User: A leucine on one loop of this target sits surrounded by side chains from a nanobody's CDR3. The target is a helix-turn-helix transcriptional regulator from Gammaproteobacteria.

Target sequence: MGKITQGEALRKLRVEVLGLKQDEYAKLVSVSRKTLSDVENNRGNYSADIINKIFKPFGLQTGLVPISKSLIASLFS

Starting nanobody: QVQLQESGGGLVQAGGSLRLSCAASGSLPSNNSWGWYRQAPGKEREFVATILWDGEALYADSVKGRFTISRDNAKNTVYLQMNSLKPEDTAVYYCAVVQQLGPSITDFEVYWGQGTQVTVSS

Co-folded model of the target and the binder:
Amino acid sequence: MGKITQGEALRKLRVEVLGLKQDEYAKLVSVSRKTLSDVENNRGNYSADIINKIFKPFGLQTGLVPISKSLIASLFS
Amino acid sequence: QVQLQESGGGLVQAGGSLRLSCAASGSLPSNNSWGWYRQAPGKEREFVATILWDGEALYADSVKGRFTISRDNAKNTVYLQMNSLKPEDTAVYYCAVVQQLGPSITDFEVYWGQGTQVTVSS
């Protein structure tokens, strides 16, 4: 996938894969329509739990990457 | 590259049952989800069911209690058991896989099958 925002990805998946309106999708993932709209439009800051909940129907979730090799080494010493 | 092939569609009387299959070829890592979708003539495609890698399933309200999604990871295949079929279930049924390619939630691919026709007569 090229460089798209998280909100653009969500809209693409909702519209092109599921074919659901925002209200229908919000109900499916048990969030408010406002929360869904905010996430799709890159408004506000939402927890990883909320983001993972919203993307759950597609089996997608947030992950972590190491920012340096020395950090990784210190965690396992 | 993943290729998906649906099978099991056909003509059935209302109240009857069908079992759809969707088989994947190619490399398909475990971090994916499978879904079933349907499109009737003149209507938008609609979500039917999805199953996650851990076996958790989600259903559209219109099919809850009648349809069951399952997966066999050893065969790279997902199934949709459709019971108590109604004429309103008449549609082309598509399977799709969403595969996460990395830790970023925006790093994914979507693969679609070609569809299988289900026709429910009254």

How does the binder sit?

Reply: All structures and outcomes here are computed predictions, with no assay behind them. Numbering runs sequentially along each chain, not by an antibody scheme. CDR3 covers that leucine, target Leu60, while CDR2 meets target Lys56 and Pro57, and the framework lies against target Val17 and Leu18.

User: What about valine in place of Ile105, a CDR3 residue touching target Gln6, Phe55, Leu60, Gln61 and Thr62?

Reply: The substitution is predicted to be harmless, without being helpful. Valine keeps those neighbors and adds target Ile51, so either branched side chain seems to fit. Isoleucine stays.

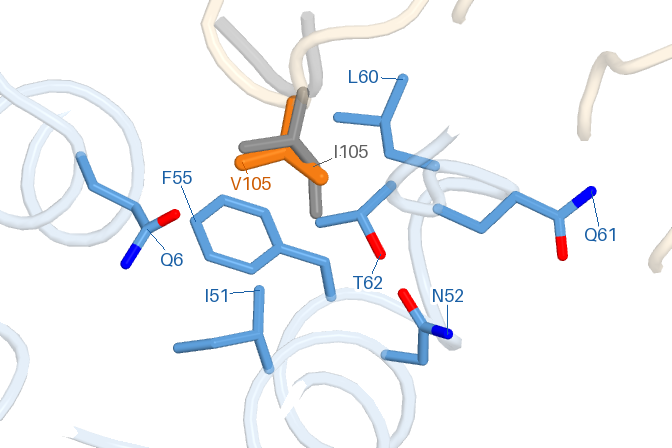
Valine in place of Ile105 near target Gln6, Phe55 and Leu60, with the old side chain gray, the new one orange and target residues blue. The close-ups each come from a single predicted structure, whose polar contacts are dashed; the text counts only contacts that most of the models share.

User: And alanine in place of Glu109, which has no steady target contact in CDR3?

Reply: The candidate is level with the parent sequence, the best design so far, and is not kept. Alanine makes no steady contact either, suggesting the charge matters little.

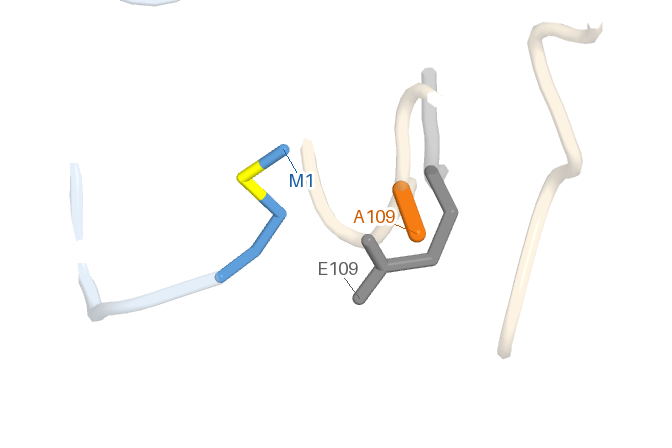
Alanine in place of Glu109, with target Met1.

User: Phe108 in CDR3 rests on target Ala9, Leu13 and Leu60. How does leucine in place of Phe108 fare?

Reply: It is predicted to bind worse. No reliable pose emerges, so one can only infer that this hydrophobic patch prefers the broader ring.

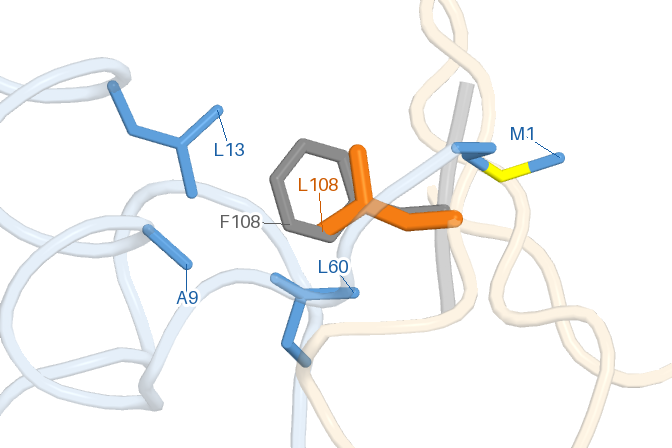
Leucine in place of Phe108, with target Ala9, Leu13 and Leu60.

User: And valine in place of Phe108, against the same patch?

Reply: This candidate is inferior by the score, and its placement is also uncertain. Valine may be too short to cover the patch.

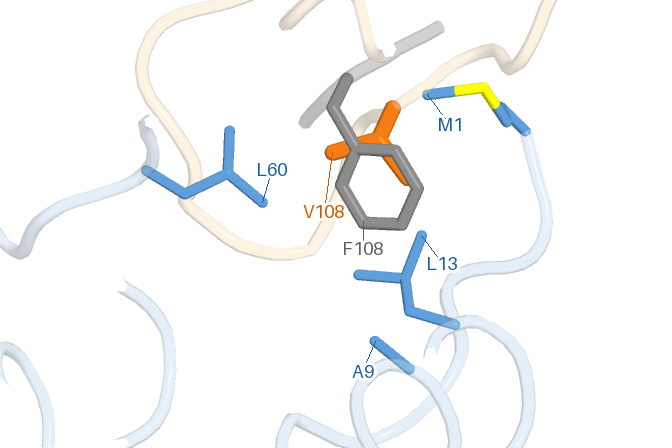
Valine in place of Phe108, with target Ala9, Leu13 and Leu60.

User: What about tryptophan in place of Val98, where CDR3 touches target Phe58 and Leu60?

Reply: The calculation has no real preference, so valine stays. The pose shifts, with tryptophan meeting target Leu18 and hydrogen bonding to the backbone of target Pro57. Binder Trp53 gains contacts while binder Ser33 loses its hold on target Phe58, changes that may cancel.

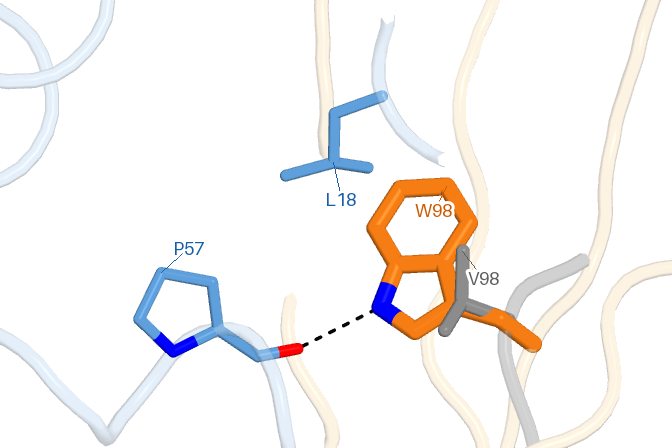
Tryptophan in place of Val98, with target Leu18 and Pro57 and the old binder laid onto the new pose.

User: Val110 in CDR3 leans on target Val17. What does isoleucine in place of Val110 do?

Reply: Predicted binding is about the same, and the parent sequence stands. Isoleucine only grazes target Leu13 and Val17, so its extra carbon apparently adds little.

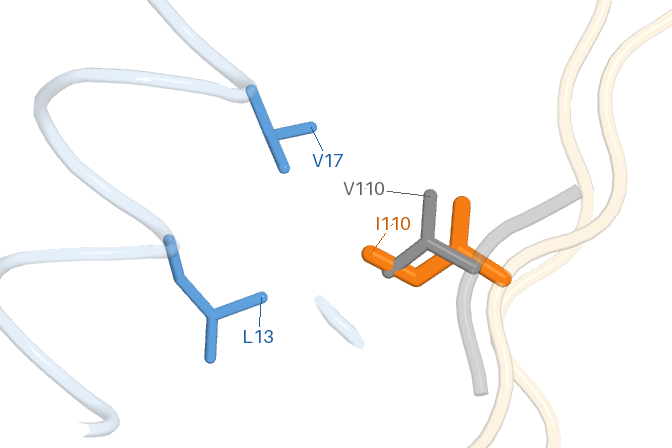
Isoleucine in place of Val110, with target Leu13 and Val17.

User: In CDR2, binder Leu58 touches target Pro57. What about phenylalanine in place of Leu58?

Reply: It is predicted to stabilize the complex, and the candidate becomes the parent sequence. The ring contacts target Leu28 and Lys56 as well as Pro57. Its flat face probably suits the proline ring and the lysine's hydrocarbon stem.

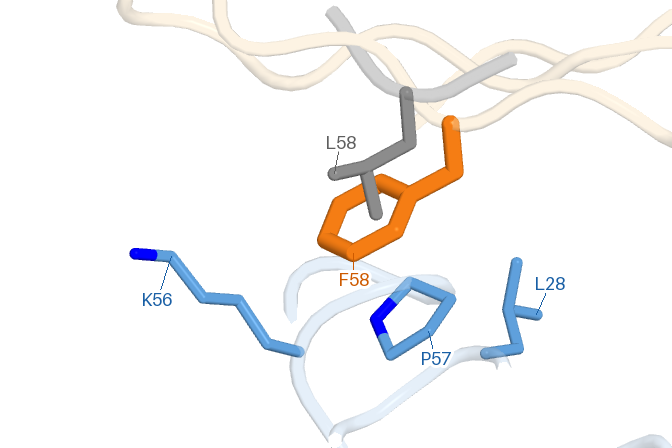
Phenylalanine in place of binder Leu58, with target Leu28, Lys56 and Pro57.

User: How about lysine in place of Phe108, beside target Ala9, Leu13 and Leu60?

Reply: The calculation strongly disfavors it and finds no dependable pose. Burying a charge among these nonpolar residues is probably costly.

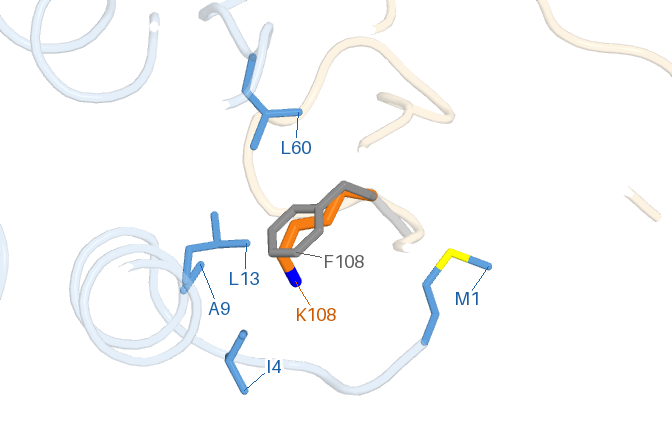
Lysine in place of Phe108, with target Ala9, Leu13 and Leu60.

User: Gly102 in CDR3 has no steady target contact. What about alanine in place of Gly102?

Reply: It is predicted to be harmful. Alanine makes no steady contact itself, but binder Thr106 leaves target Gln6 and Ala9 for Ile4. The loop may need a backbone shape that comes more easily to glycine.

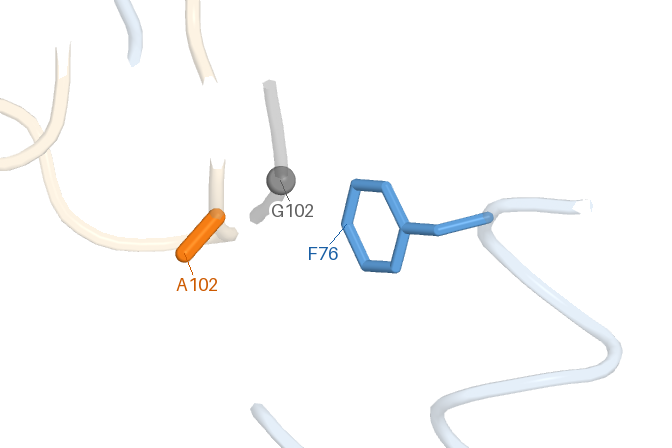
Alanine in place of Gly102, with target Phe76.

User: And alanine in place of Leu52, the CDR2 residue against target Lys56 and Pro57?

Reply: This candidate is far superior by the score and is the new parent sequence. Alanine retains only the Lys56 contact, while binder Trp53 reaches target Gln61 and binder Phe47 reaches target Leu20. Removing bulk may let the surrounding surfaces settle together.

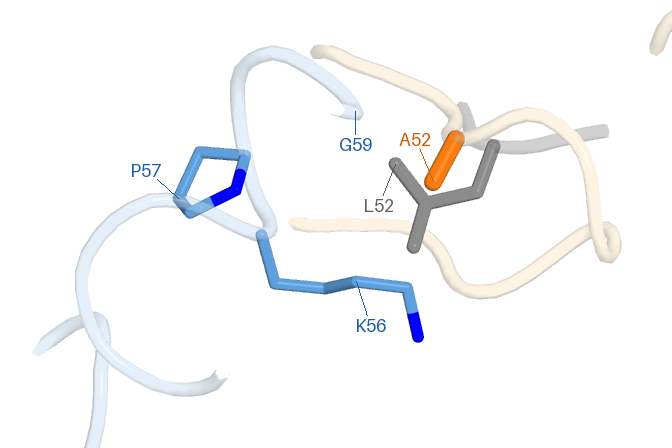
Alanine in place of Leu52, with target Lys56, Pro57 and Gly59.

User: Asp54 in CDR2 now forms a salt bridge with target Lys56. What about asparagine in place of Asp54?

Reply: That is predicted to destabilize the complex. Asparagine hardly reaches the lysine, and binder Glu56 stops packing against it. Since the two side chains are similar in shape, the lost charge is the likely cause.

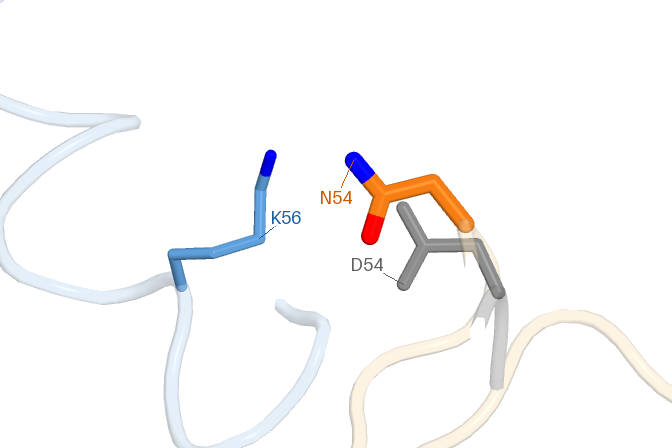
Asparagine in place of Asp54, with target Lys56.

User: What about arginine in place of Leu101, a CDR3 residue without a steady target contact?

Reply: The substitution is predicted to be neutral and is left behind. Arginine finds no lasting partner either.

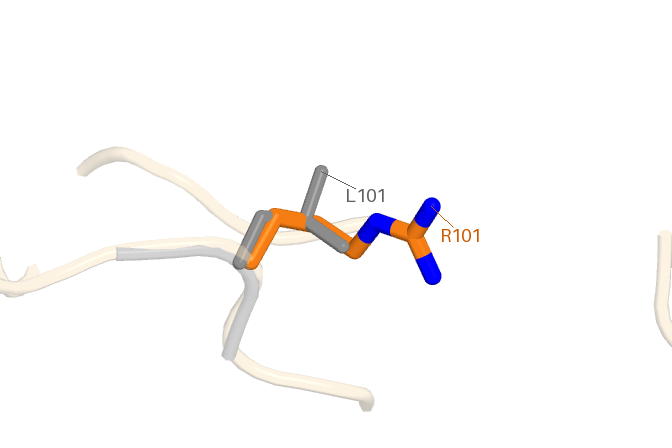
Arginine in place of Leu101, with no target residue close enough to draw.

User: And isoleucine in place of Gln99, another CDR3 residue lacking steady contact?

Reply: It roughly ties with the parent sequence, which stays. Isoleucine remains off the interface, and binder Ser33 merely switches its hydrogen bond from the backbone of target Phe58 to that of Pro57.

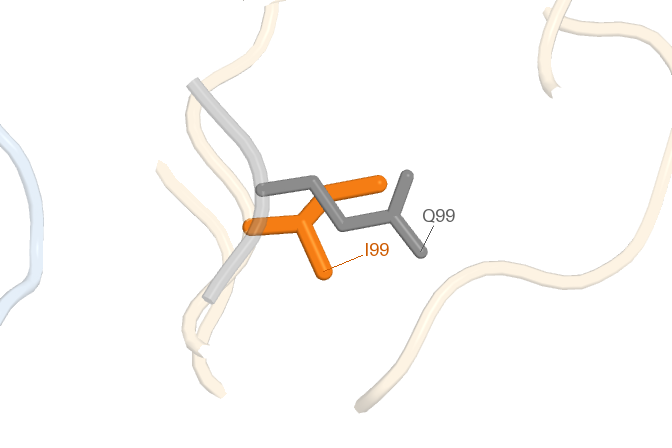
Isoleucine in place of Gln99, with no target residue close enough to draw.

User: Phe108 now touches target Met1 alongside Ala9, Leu13 and Leu60. How does leucine in place of Phe108 fare in this parent sequence?

Reply: It is again predicted to bind worse. Leucine keeps the other neighbors and forms a backbone hydrogen bond with target Met1, but misses Ala9. Binder Ile105 and Thr106 also lose contacts, suggesting that the ring helps seat the loop.

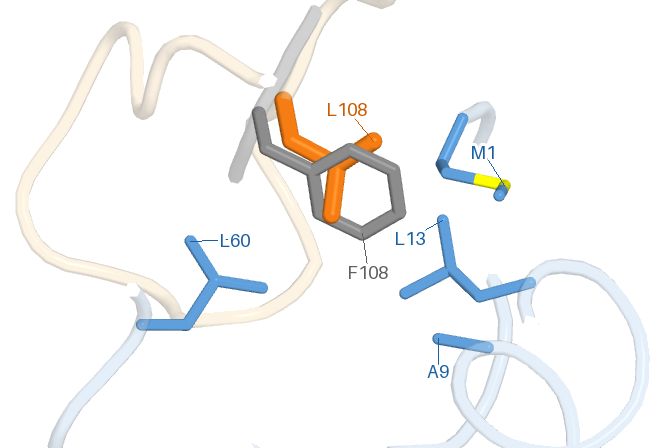
Leucine in place of Phe108, with target Met1, Ala9, Leu13 and Leu60.

User: Trp34 in CDR1 makes no steady target contact. What about methionine in place of Trp34?

Reply: The calculation favors it, and it joins the parent sequence. Methionine also stays off the target, but binder Asn32 and Ser33 gain hydrogen bonds to the target backbone from Pro57 to Gly59, while the contacts with target Leu20 and Gln61 disappear. This position usually faces the nanobody core, so repacking may reposition CDR1.

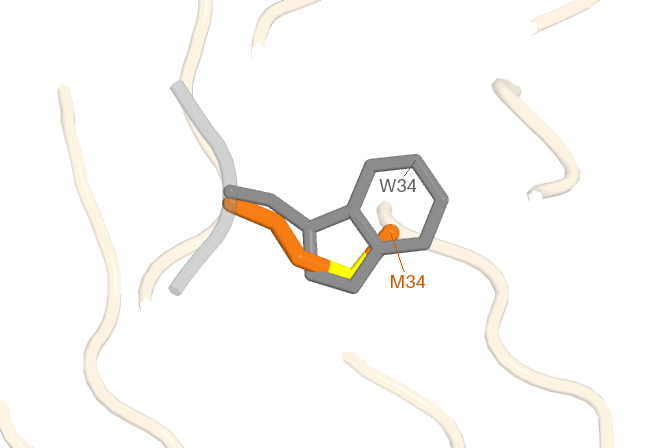
Methionine in place of Trp34, with no target residue close enough to draw.

User: Binder Phe58 lies against target Leu28, Lys56 and Pro57. What happens with leucine in place of Phe58?

Reply: The reversal is inferior by the score. Leucine keeps Leu28 and Pro57 but loses Lys56, supporting the idea that the ring's reach matters.

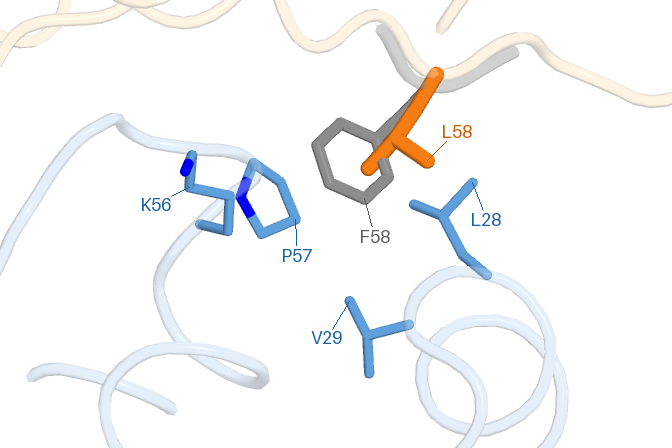
Leucine in place of binder Phe58, with target Leu28, Lys56 and Pro57.

User: And proline in place of binder Phe58, among those same neighbors?

Reply: It is predicted to bind far worse. Proline touches the same target residues as leucine, so contacts don't explain the larger penalty. Its rigid backbone and missing amide hydrogen may disturb the strand.

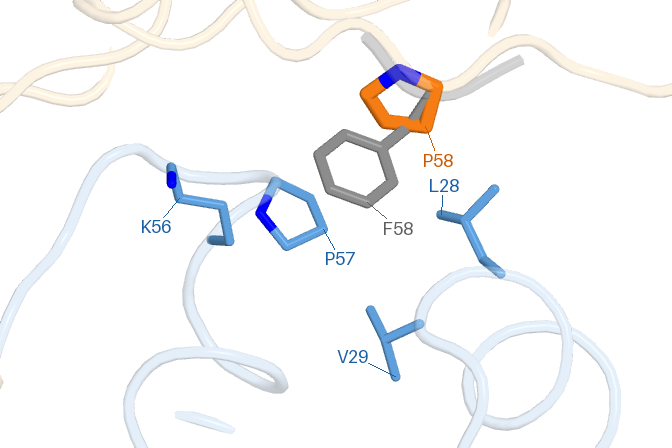
Proline in place of binder Phe58, with target Leu28, Lys56 and Pro57.

User: Tyr59 in CDR2 just brushes target Leu28. What about glutamine in place of Tyr59?

Reply: It is predicted to make little difference, so tyrosine stays. Glutamine's contact with Leu28 is just as faint.

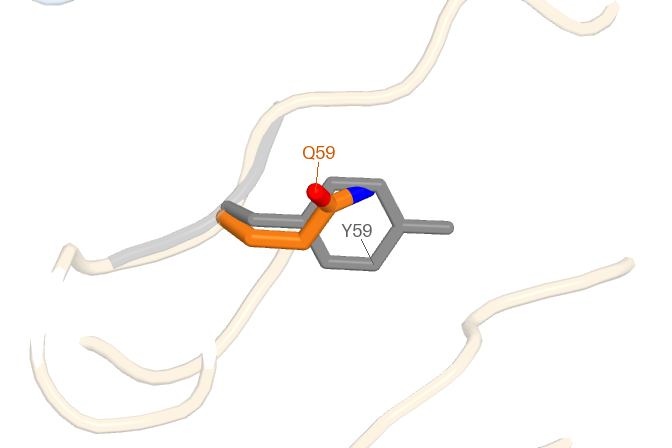
Glutamine in place of Tyr59, with no target residue close enough to draw.

User: Which design is best overall?

Reply: The one with methionine in place of Trp34, alanine in place of Leu52 and phenylalanine in place of Leu58. It is far superior to the start by the score, with a confidently predicted interface.

Final sequence: QVQLQESGGGLVQAGGSLRLSCAASGSLPSNNSMGWYRQAPGKEREFVATIAWDGEAFYADSVKGRFTISRDNAKNTVYLQMNSLKPEDTAVYYCAVVQQLGPSITDFEVYWGQGTQVTVSS

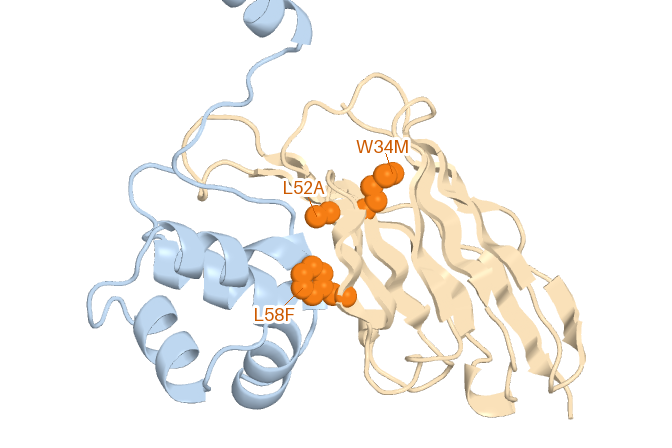
The whole final complex, with the target pale blue, the binder pale orange and side chains that differ from the start as orange spheres.

User: What does this target want from a binder?

Reply: Around target Lys56 and Pro57, the predictions favor an aromatic ring at binder position 58, a small side chain at 52 and a negative charge at 54. Against target Leu13 and Leu60, they favor phenylalanine at 108, with a branched hydrophobic residue at 105 nearby. Methionine at 34 and glycine at 102 are preferred too, probably for shaping the loops.

The modelled interface also uses binder Tyr37, Phe47 and Trp112 to cover the patch around target Val17 and Leu18, and binder Asp61 to pair with target Lys27, though no candidate tests these. The predictions argue against smaller residues at 108 or 58, leucine's bulk at 52 and a neutral amide at 54, and most strongly against lysine at 108 and proline at 58.